Interviewer: The target is a dinitrogenase iron-molybdenum cofactor biosynthesis domain-containing protein from Clostridium.

Target sequence: MSYKVAIGTSDGKFVNQHFGKAAQFAIYEVEDKKFNLLEVRENNPACGDNGHQENAMYDSINLLLDCKIVLISMIGVGPDQVLFDKGILSYETSDSIENALQYVSSNIEGKYF

Starting minibinder sequence: QNILDNLSRKEYREKFAEIKFLIFGYIPELSANGKNKEALEIIEILREQIPGNPLVERVYERIKEEYEKQKKEEEQ

Backbone model:
């Protein structure tokens, strides 16, 4: 079975974006320890504004509802809790996308999906 | 009766880190070492503490499958 992983990346090479600052998410499909890029989803970052961050946070989360895992360099407790309540795991890393997906597919996919 | 409800911000971070460790560290380690009954007991506790959570339910189904598979193989 396959599942989707969303990645906060600005360069398509590293997991390097804070969840609240990511202008896009690269969406990968993972199946049997193989992975491939499906698309890049544009996002309006939630970080930096008074009072309106909550709406943008939910918009960003709603963009990712078909994903099981979100890879980002940092995430706040609020968005992390909402993701978890929806069954979406956040994972903080600064590794290359390739290494991060190899870790996920080897240590998470085979046991949980 | 979700154990993540009504926690301070600090308490939430600590509890959530423990849950992530159990789900992605401890339970998988038990299962990898053939201790699926022990892994199942732990995930059943998490199901009671965080009822209806989709990730916890998925982990439960996965570990239950491994336990049943192992038990069937041991009966040969």
């Amino acid at each position: 079975m396959s599942y989707k992983v969303a990645i906060g990346t600005s360069d398509g090479k590293f997991v390097n974006q804070h969840f609240g600052k990511a202008a896009q998410f690269a969406i990968y499909e993972v199946e049997d320890k193989k992975f491939n890029l499906l698309e890049v989803r544009e996002n309006n970052p939630a970080c930096g504004d008074n009072g309106h961050q909550e709406n943008a946070m939910y918009d960003s989360i709603n963009l990712l509802l078909d994903c099981k895992i979100v890879l980002i360099s940092m995430i706040g407790v609020g968005p992390d809790q909402v993701l978890f309540d929806k069954g979406i795991l956040s994972y903080e890393t600064s590794d290359s996308i390739e290494n991060a997906l190899q870790y996920v597919s080897s240590n998470i996919e085979g046991k949980y999906f | 009766q979700n154990i993540l409800d009504n926690l301070s911000r600090k308490e939430y971070r600590e509890k959530f880190a423990e849950i992530k460790f159990l789900i992605f560290g401890y339970i998988p380690e038990l299962s990898a070492n053939g201790k699926n009954k022990e892994a199942l007991e732990i995930i059943e506790i998490l199901r009671e503490q965080i009822p209806g959570n989709p990730l916890v339910e998925r982990v439960y189904e996965r570990i239950k499958e491994e336990y049943e598979k192992q038990k069937k193989e041991e009966e040969q």

Designer: All structures and binding effects here are predictions, not measurements, and may be mistaken.

Interviewer: Binder R13, in helix 1, rests against target V77. What does R13W do?

Designer: Predicted affinity is lower, so the starting design remains our baseline. The mutant has no reliable pose, but tryptophan may be too bulky and rigid for a spot that a flexible arginine fits.

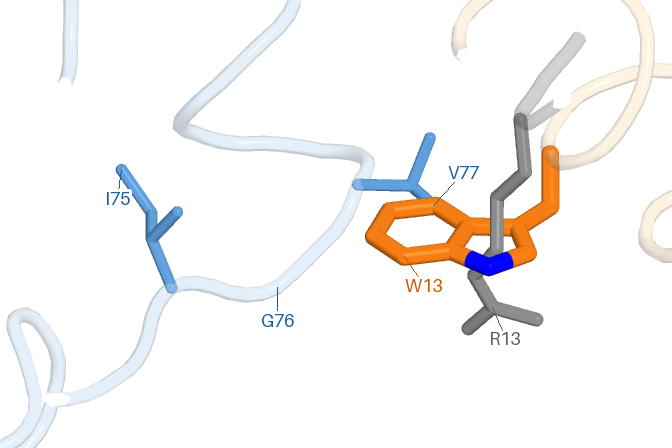
R13W near target I75, G76 and V77, with the old side chain gray, the new one orange and target residues blue. Here and below, any dashes link polar atoms that lie close in one sampled model; the discussion ignores those that don't recur across predictions.

Interviewer: Binder N53 touches target F84 and hydrogen-bonds to its backbone. Binder R58 bonds to the backbone of target Y112, touches F113 and lies near K68. What about N53D with R58Q?

Designer: The calculation disfavors the pair. It finds no dependable binding arrangement, and the two effects can't be separated.

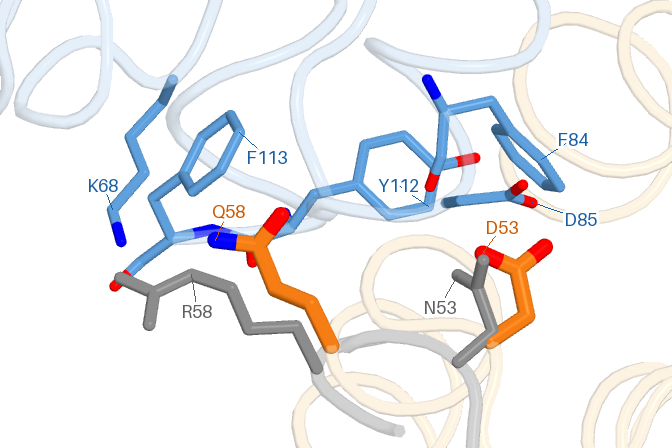
N53D and R58Q, overlaid on the baseline pose, with target K68, F84, D85, Y112 and F113.

Interviewer: And R58V alone, replacing that same helix 3 arginine?

Designer: Predicted affinity is about the same, and R58 stays. Valine makes no lasting target contact. Perhaps relief from repulsion by target K68 offsets the lost contacts, or they contribute little.

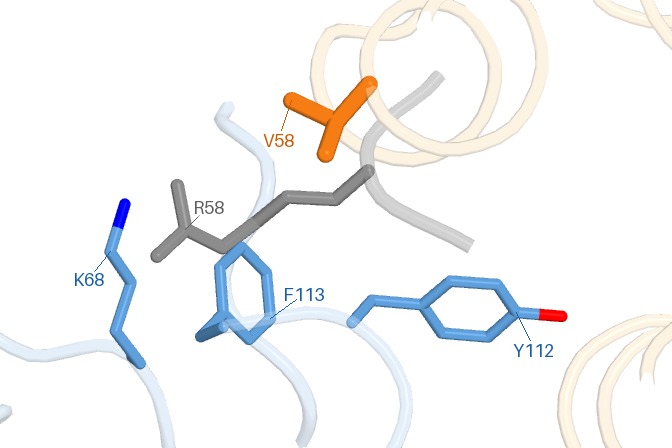
R58V with target K68, Y112 and F113.

Interviewer: Binder L55, also in helix 3, lies against target F84. How does L55E fare?

Designer: Predicted affinity is far lower, with no convincing pose. Pressing a carboxylate against a phenyl ring would probably cost it water without supplying a polar partner.

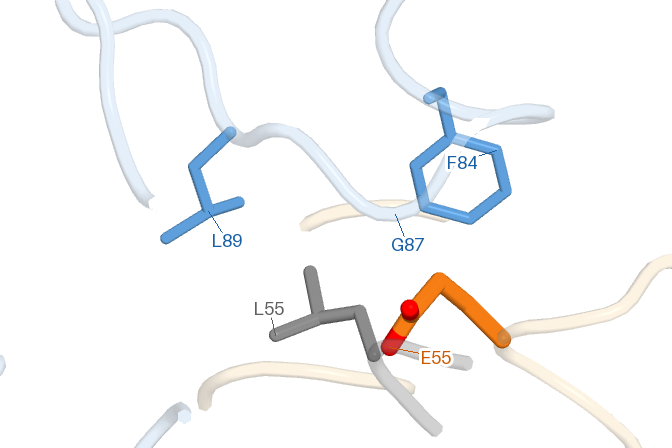
L55E with target F84, G87 and L89.

Interviewer: What about the opposite charge at that contact, L55R?

Designer: It is disfavored by the calculation too, though less severely. Its placement is uncertain, but the patch seems to suit neither charge.

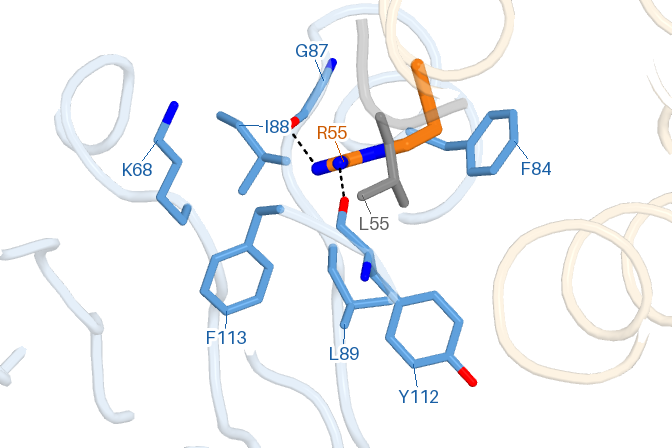
L55R amid target residues including F84, L89 and Y112.

Interviewer: And replacing that leucine with neutral glutamine, L55Q?

Designer: Again predicted affinity is lower and the pose unsettled. Together, these three mutants suggest that target F84 needs a nonpolar neighbor here, so L55 stays.

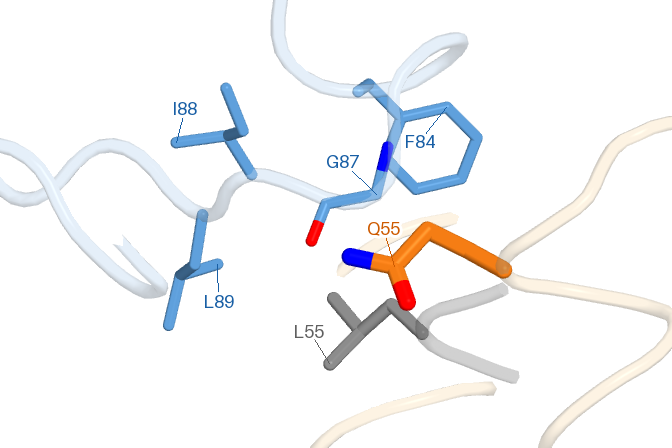
L55Q with target F84, G87, I88 and L89.

Interviewer: Binder K20, in helix 1, forms a salt bridge with target D80, touches L89 and hydrogen-bonds to the side chain and backbone of S90. What happens with K20N?

Designer: The calculation strongly disfavors it and gives no trustworthy pose. Asparagine is uncharged and probably too short to reach the partners that lysine links.

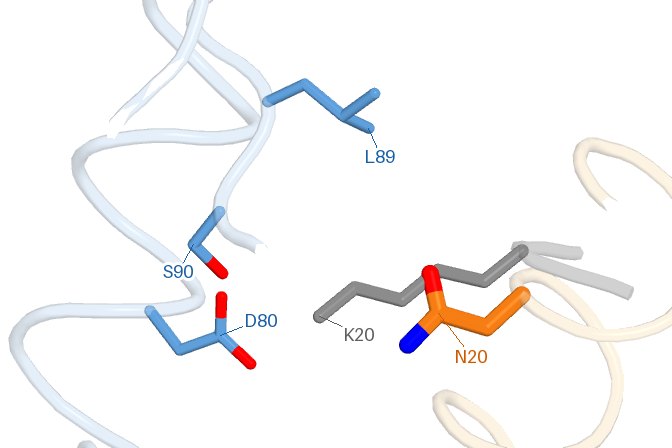
K20N with target D80, L89 and S90.

Interviewer: Binder I27 in helix 1 has no persistent target contact, and V56 in helix 3 only grazes target F84. What about I27Q with V56Y?

Designer: This mutant has lower predicted affinity and no clear pose. The contacts don't explain it, though either mutation might disturb the binder's own packing.

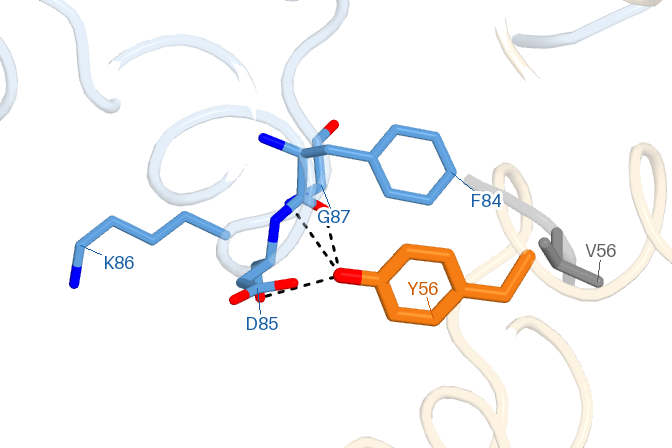
V56Y near target F84, D85, K86 and G87.

Interviewer: Binder Y12 in helix 1 touches target V77 and Q81. Binder R62 in helix 3 touches target K111 and Y112, and bonds to the K111 backbone. How do Y12R and R62F do together?

Designer: Predicted affinity is higher, and this becomes the baseline. R12 keeps the V77 contact, while F62 lies against K111 and Y112 without the hydrogen bond. Binder F16 gains contacts with target V77 and Q81, and binder I19 with target F84. An aromatic ring may suit the tyrosine and lysine better than another positive charge, but neither mutation can be credited alone.

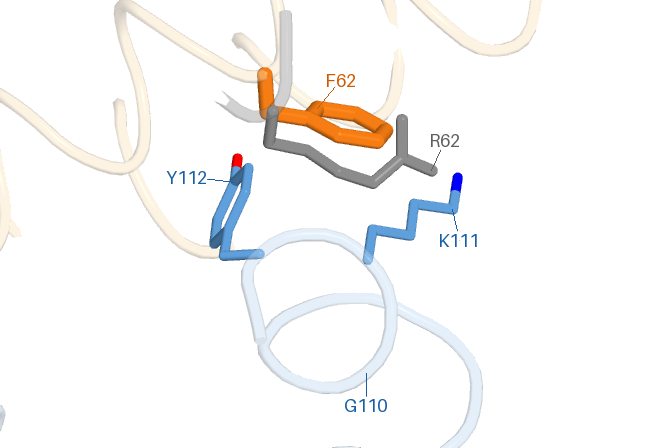
R62F with target G110, K111 and Y112.

Interviewer: Binder R58 now touches target Y112 and bonds to its backbone. What does R58F do?

Designer: It is disfavored by the calculation. F58 meets target F113 but gives up the hydrogen bond. Binder D5 and P28 gain contacts with target Q81 and K111 respectively, while binder F24 loses target Y91. Valine lost the same bond harmlessly on the earlier baseline, so the ring's bulk may be shifting the interface.

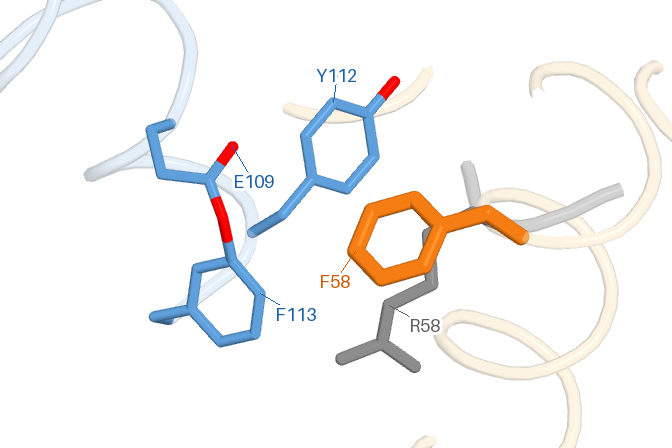
R58F with target E109, Y112 and F113.

Interviewer: Binder I19 in helix 1 meets target F84, and binder V59 in helix 3 meets target Y112. What about I19V with V59I?

Designer: Predicted affinity is lower, so neither is kept. Both contacts persist, but binder K20 loses touch with target L89. The packing may be sensitive to small changes in volume, though it is unclear at which position.

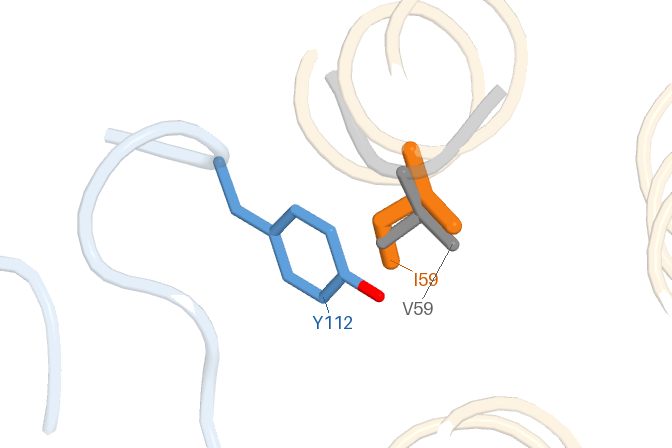
V59I beside target Y112.

Interviewer: Binder F16, in helix 1, sits against target V77, D80, Q81 and F84. How does F16L fare?

Designer: The calculation favors it, and it joins the baseline. Leucine keeps all those contacts except V77. Elsewhere, binder D5 bonds to target Q81, binder I23 reaches target F84, and binder F24 meets target Y112. Contacts from binder F24 and L55 to target Y91 and L89, respectively, disappear. A smaller hydrophobic side chain plausibly lets the helix settle more comfortably.

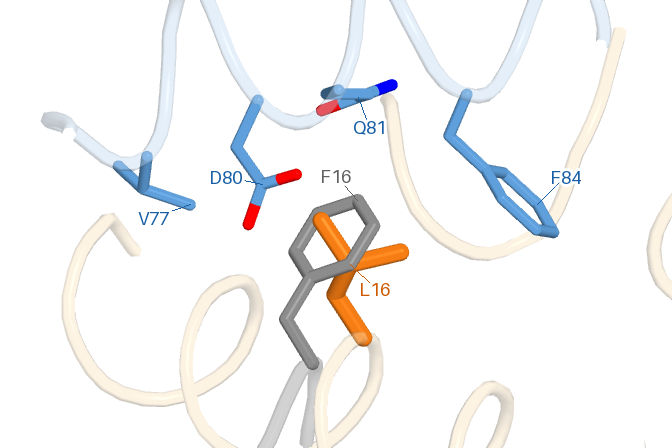
F16L with target V77, D80, Q81 and F84.

Interviewer: Binder L4, in the N-terminal loop, now leans on target Q81. What happens with L4T?

Designer: Predicted affinity is lower. Threonine holds no stable contact, target Q81 loses its hydrogen bonds from binder D5 and R12, and binder F24 loses target F113. Leucine's longer reach may steady this end of the binder.

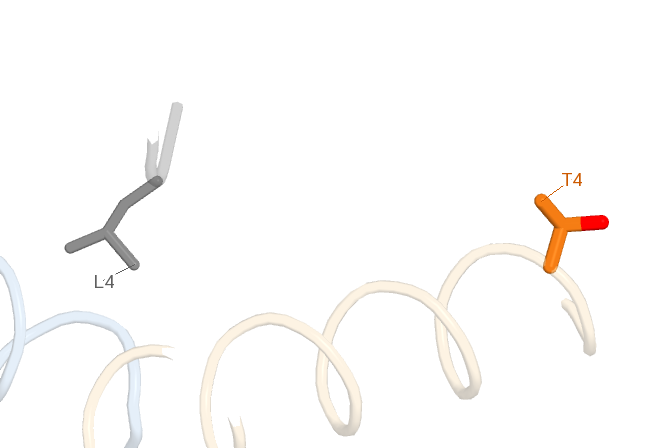
L4T, with the baseline binder overlaid on the mutant's pose and no target residue near enough to draw.

Interviewer: Binder I50, in the loop before helix 3, touches target F84. What about I50L?

Designer: Predicted affinity is higher, so L50 is carried forward. Yet it only brushes F84, and binder N53 stops packing there while keeping its hydrogen bond. The contacts don't account for the gain, though leucine's different branching might suit the loop.

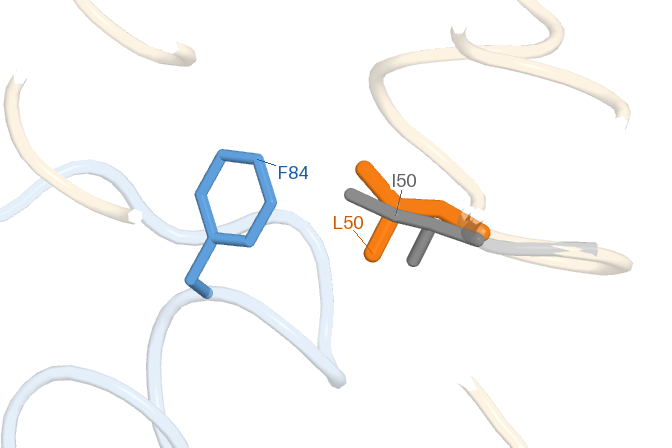
I50L beside target F84.

Interviewer: Binder L4 still touches target Q81, and binder P54 in helix 3 sits against target K86 and G87. How does L4V with P54A do?

Designer: The pair is strongly disfavored by the calculation. Neither new residue keeps hold of the target, and binder D5 and R12 lose their bonds to Q81, although binder R58 gains packing against target Y112. Valine may fall short as threonine does, and alanine may give up proline's fit and rigidity, but their shares are unknown.

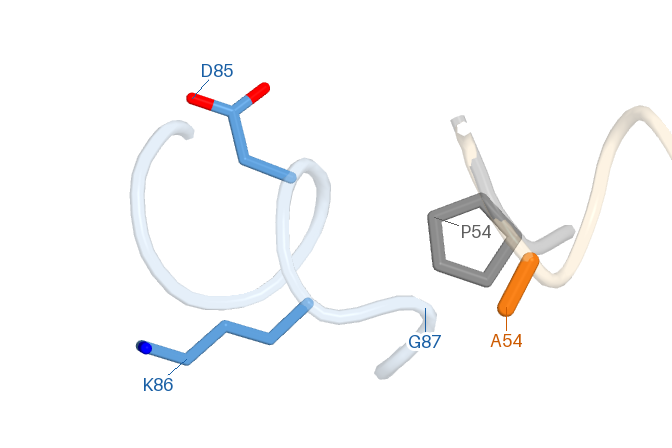
P54A with target D85, K86 and G87.

Interviewer: In the binder's loops, D5 bonds to target Q81 and lies near D85, while N53 bonds to the backbone of target F84. What about D5S with N53D?

Designer: Predicted affinity is much lower. Both hydrogen bonds go: S5 makes no regular contact, and D53 touches F84 close to D85. Binder P28, P54 and R58 gain contacts, while binder F24 loses target F113. Repulsion between D53 and target D85 is plausible, and would fit the earlier N53D mutant, but that mutation never appears alone.

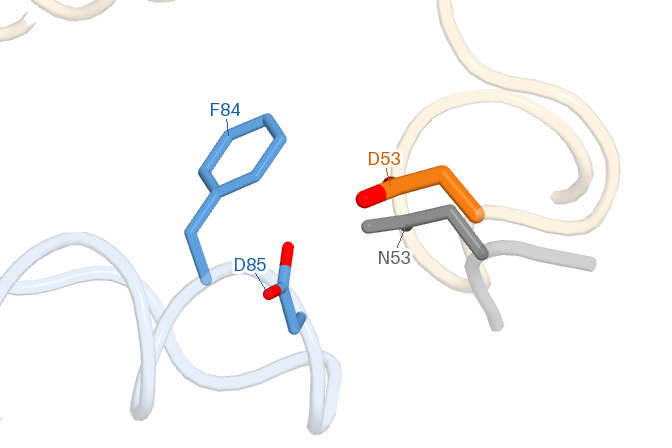
N53D with target F84 and D85.

Interviewer: What does L4F do, where the binder's leucine meets target Q81?

Designer: Predicted affinity is essentially unchanged, and L4 stays. Phenylalanine keeps the Q81 contact, binder F62 gains target E109, and binder D5 loses its bond to Q81. That suggests a large side chain at position 4 matters more than that particular bond.

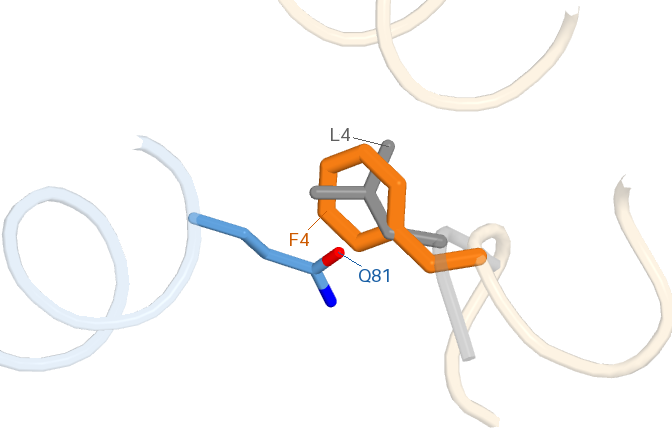
L4F beside target Q81.

Interviewer: Which design ranks highest overall?

Designer: The one carrying Y12R, F16L, I50L and R62F. Its predicted affinity is far higher than the starting design's, and its interface is modelled with confidence.

Its sequence: QNILDNLSRKERREKLAEIKFLIFGYIPELSANGKNKEALEIIEILREQLPGNPLVERVYEFIKEEYEKQKKEEEQ

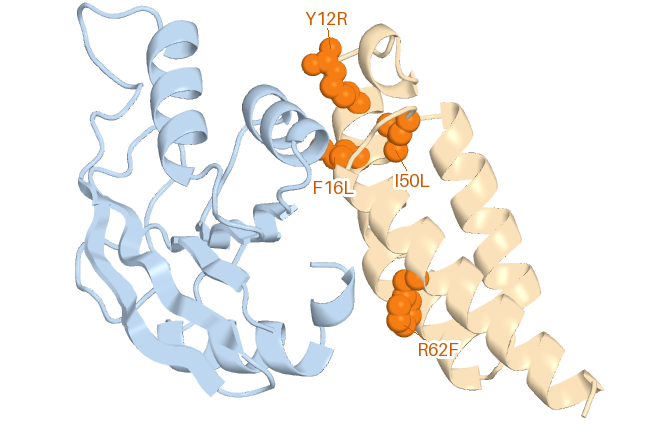
The whole final complex, with the target pale blue, the binder pale orange and side chains that differ from the start as orange spheres.

Interviewer: What does this target want from a binder?

Designer: The predictions favor nonpolar cover over two aromatic residues. Binder L16, I19, I23 and L55 surround target F84, while binder I23, F24, V59 and F62 meet target Y112. Fit seems to matter more than bulk, with leucine preferred to phenylalanine at binder position 16 and to isoleucine at 50.

They also favor a long, positive side chain at binder position 20, where lysine reaches target D80 and S90. Around the edge, they support leucine or phenylalanine at binder position 4, beside target Q81. The binder's R12 and F62 are favored as a pair, and the case for keeping N53 and P54 likewise rests on double mutants.

The predictions argue against charged or polar residues at binder position 55, short side chains at 4 or 20, and large rings at 13 or 58. More tentatively, they discourage an acid at 53, next to target D85.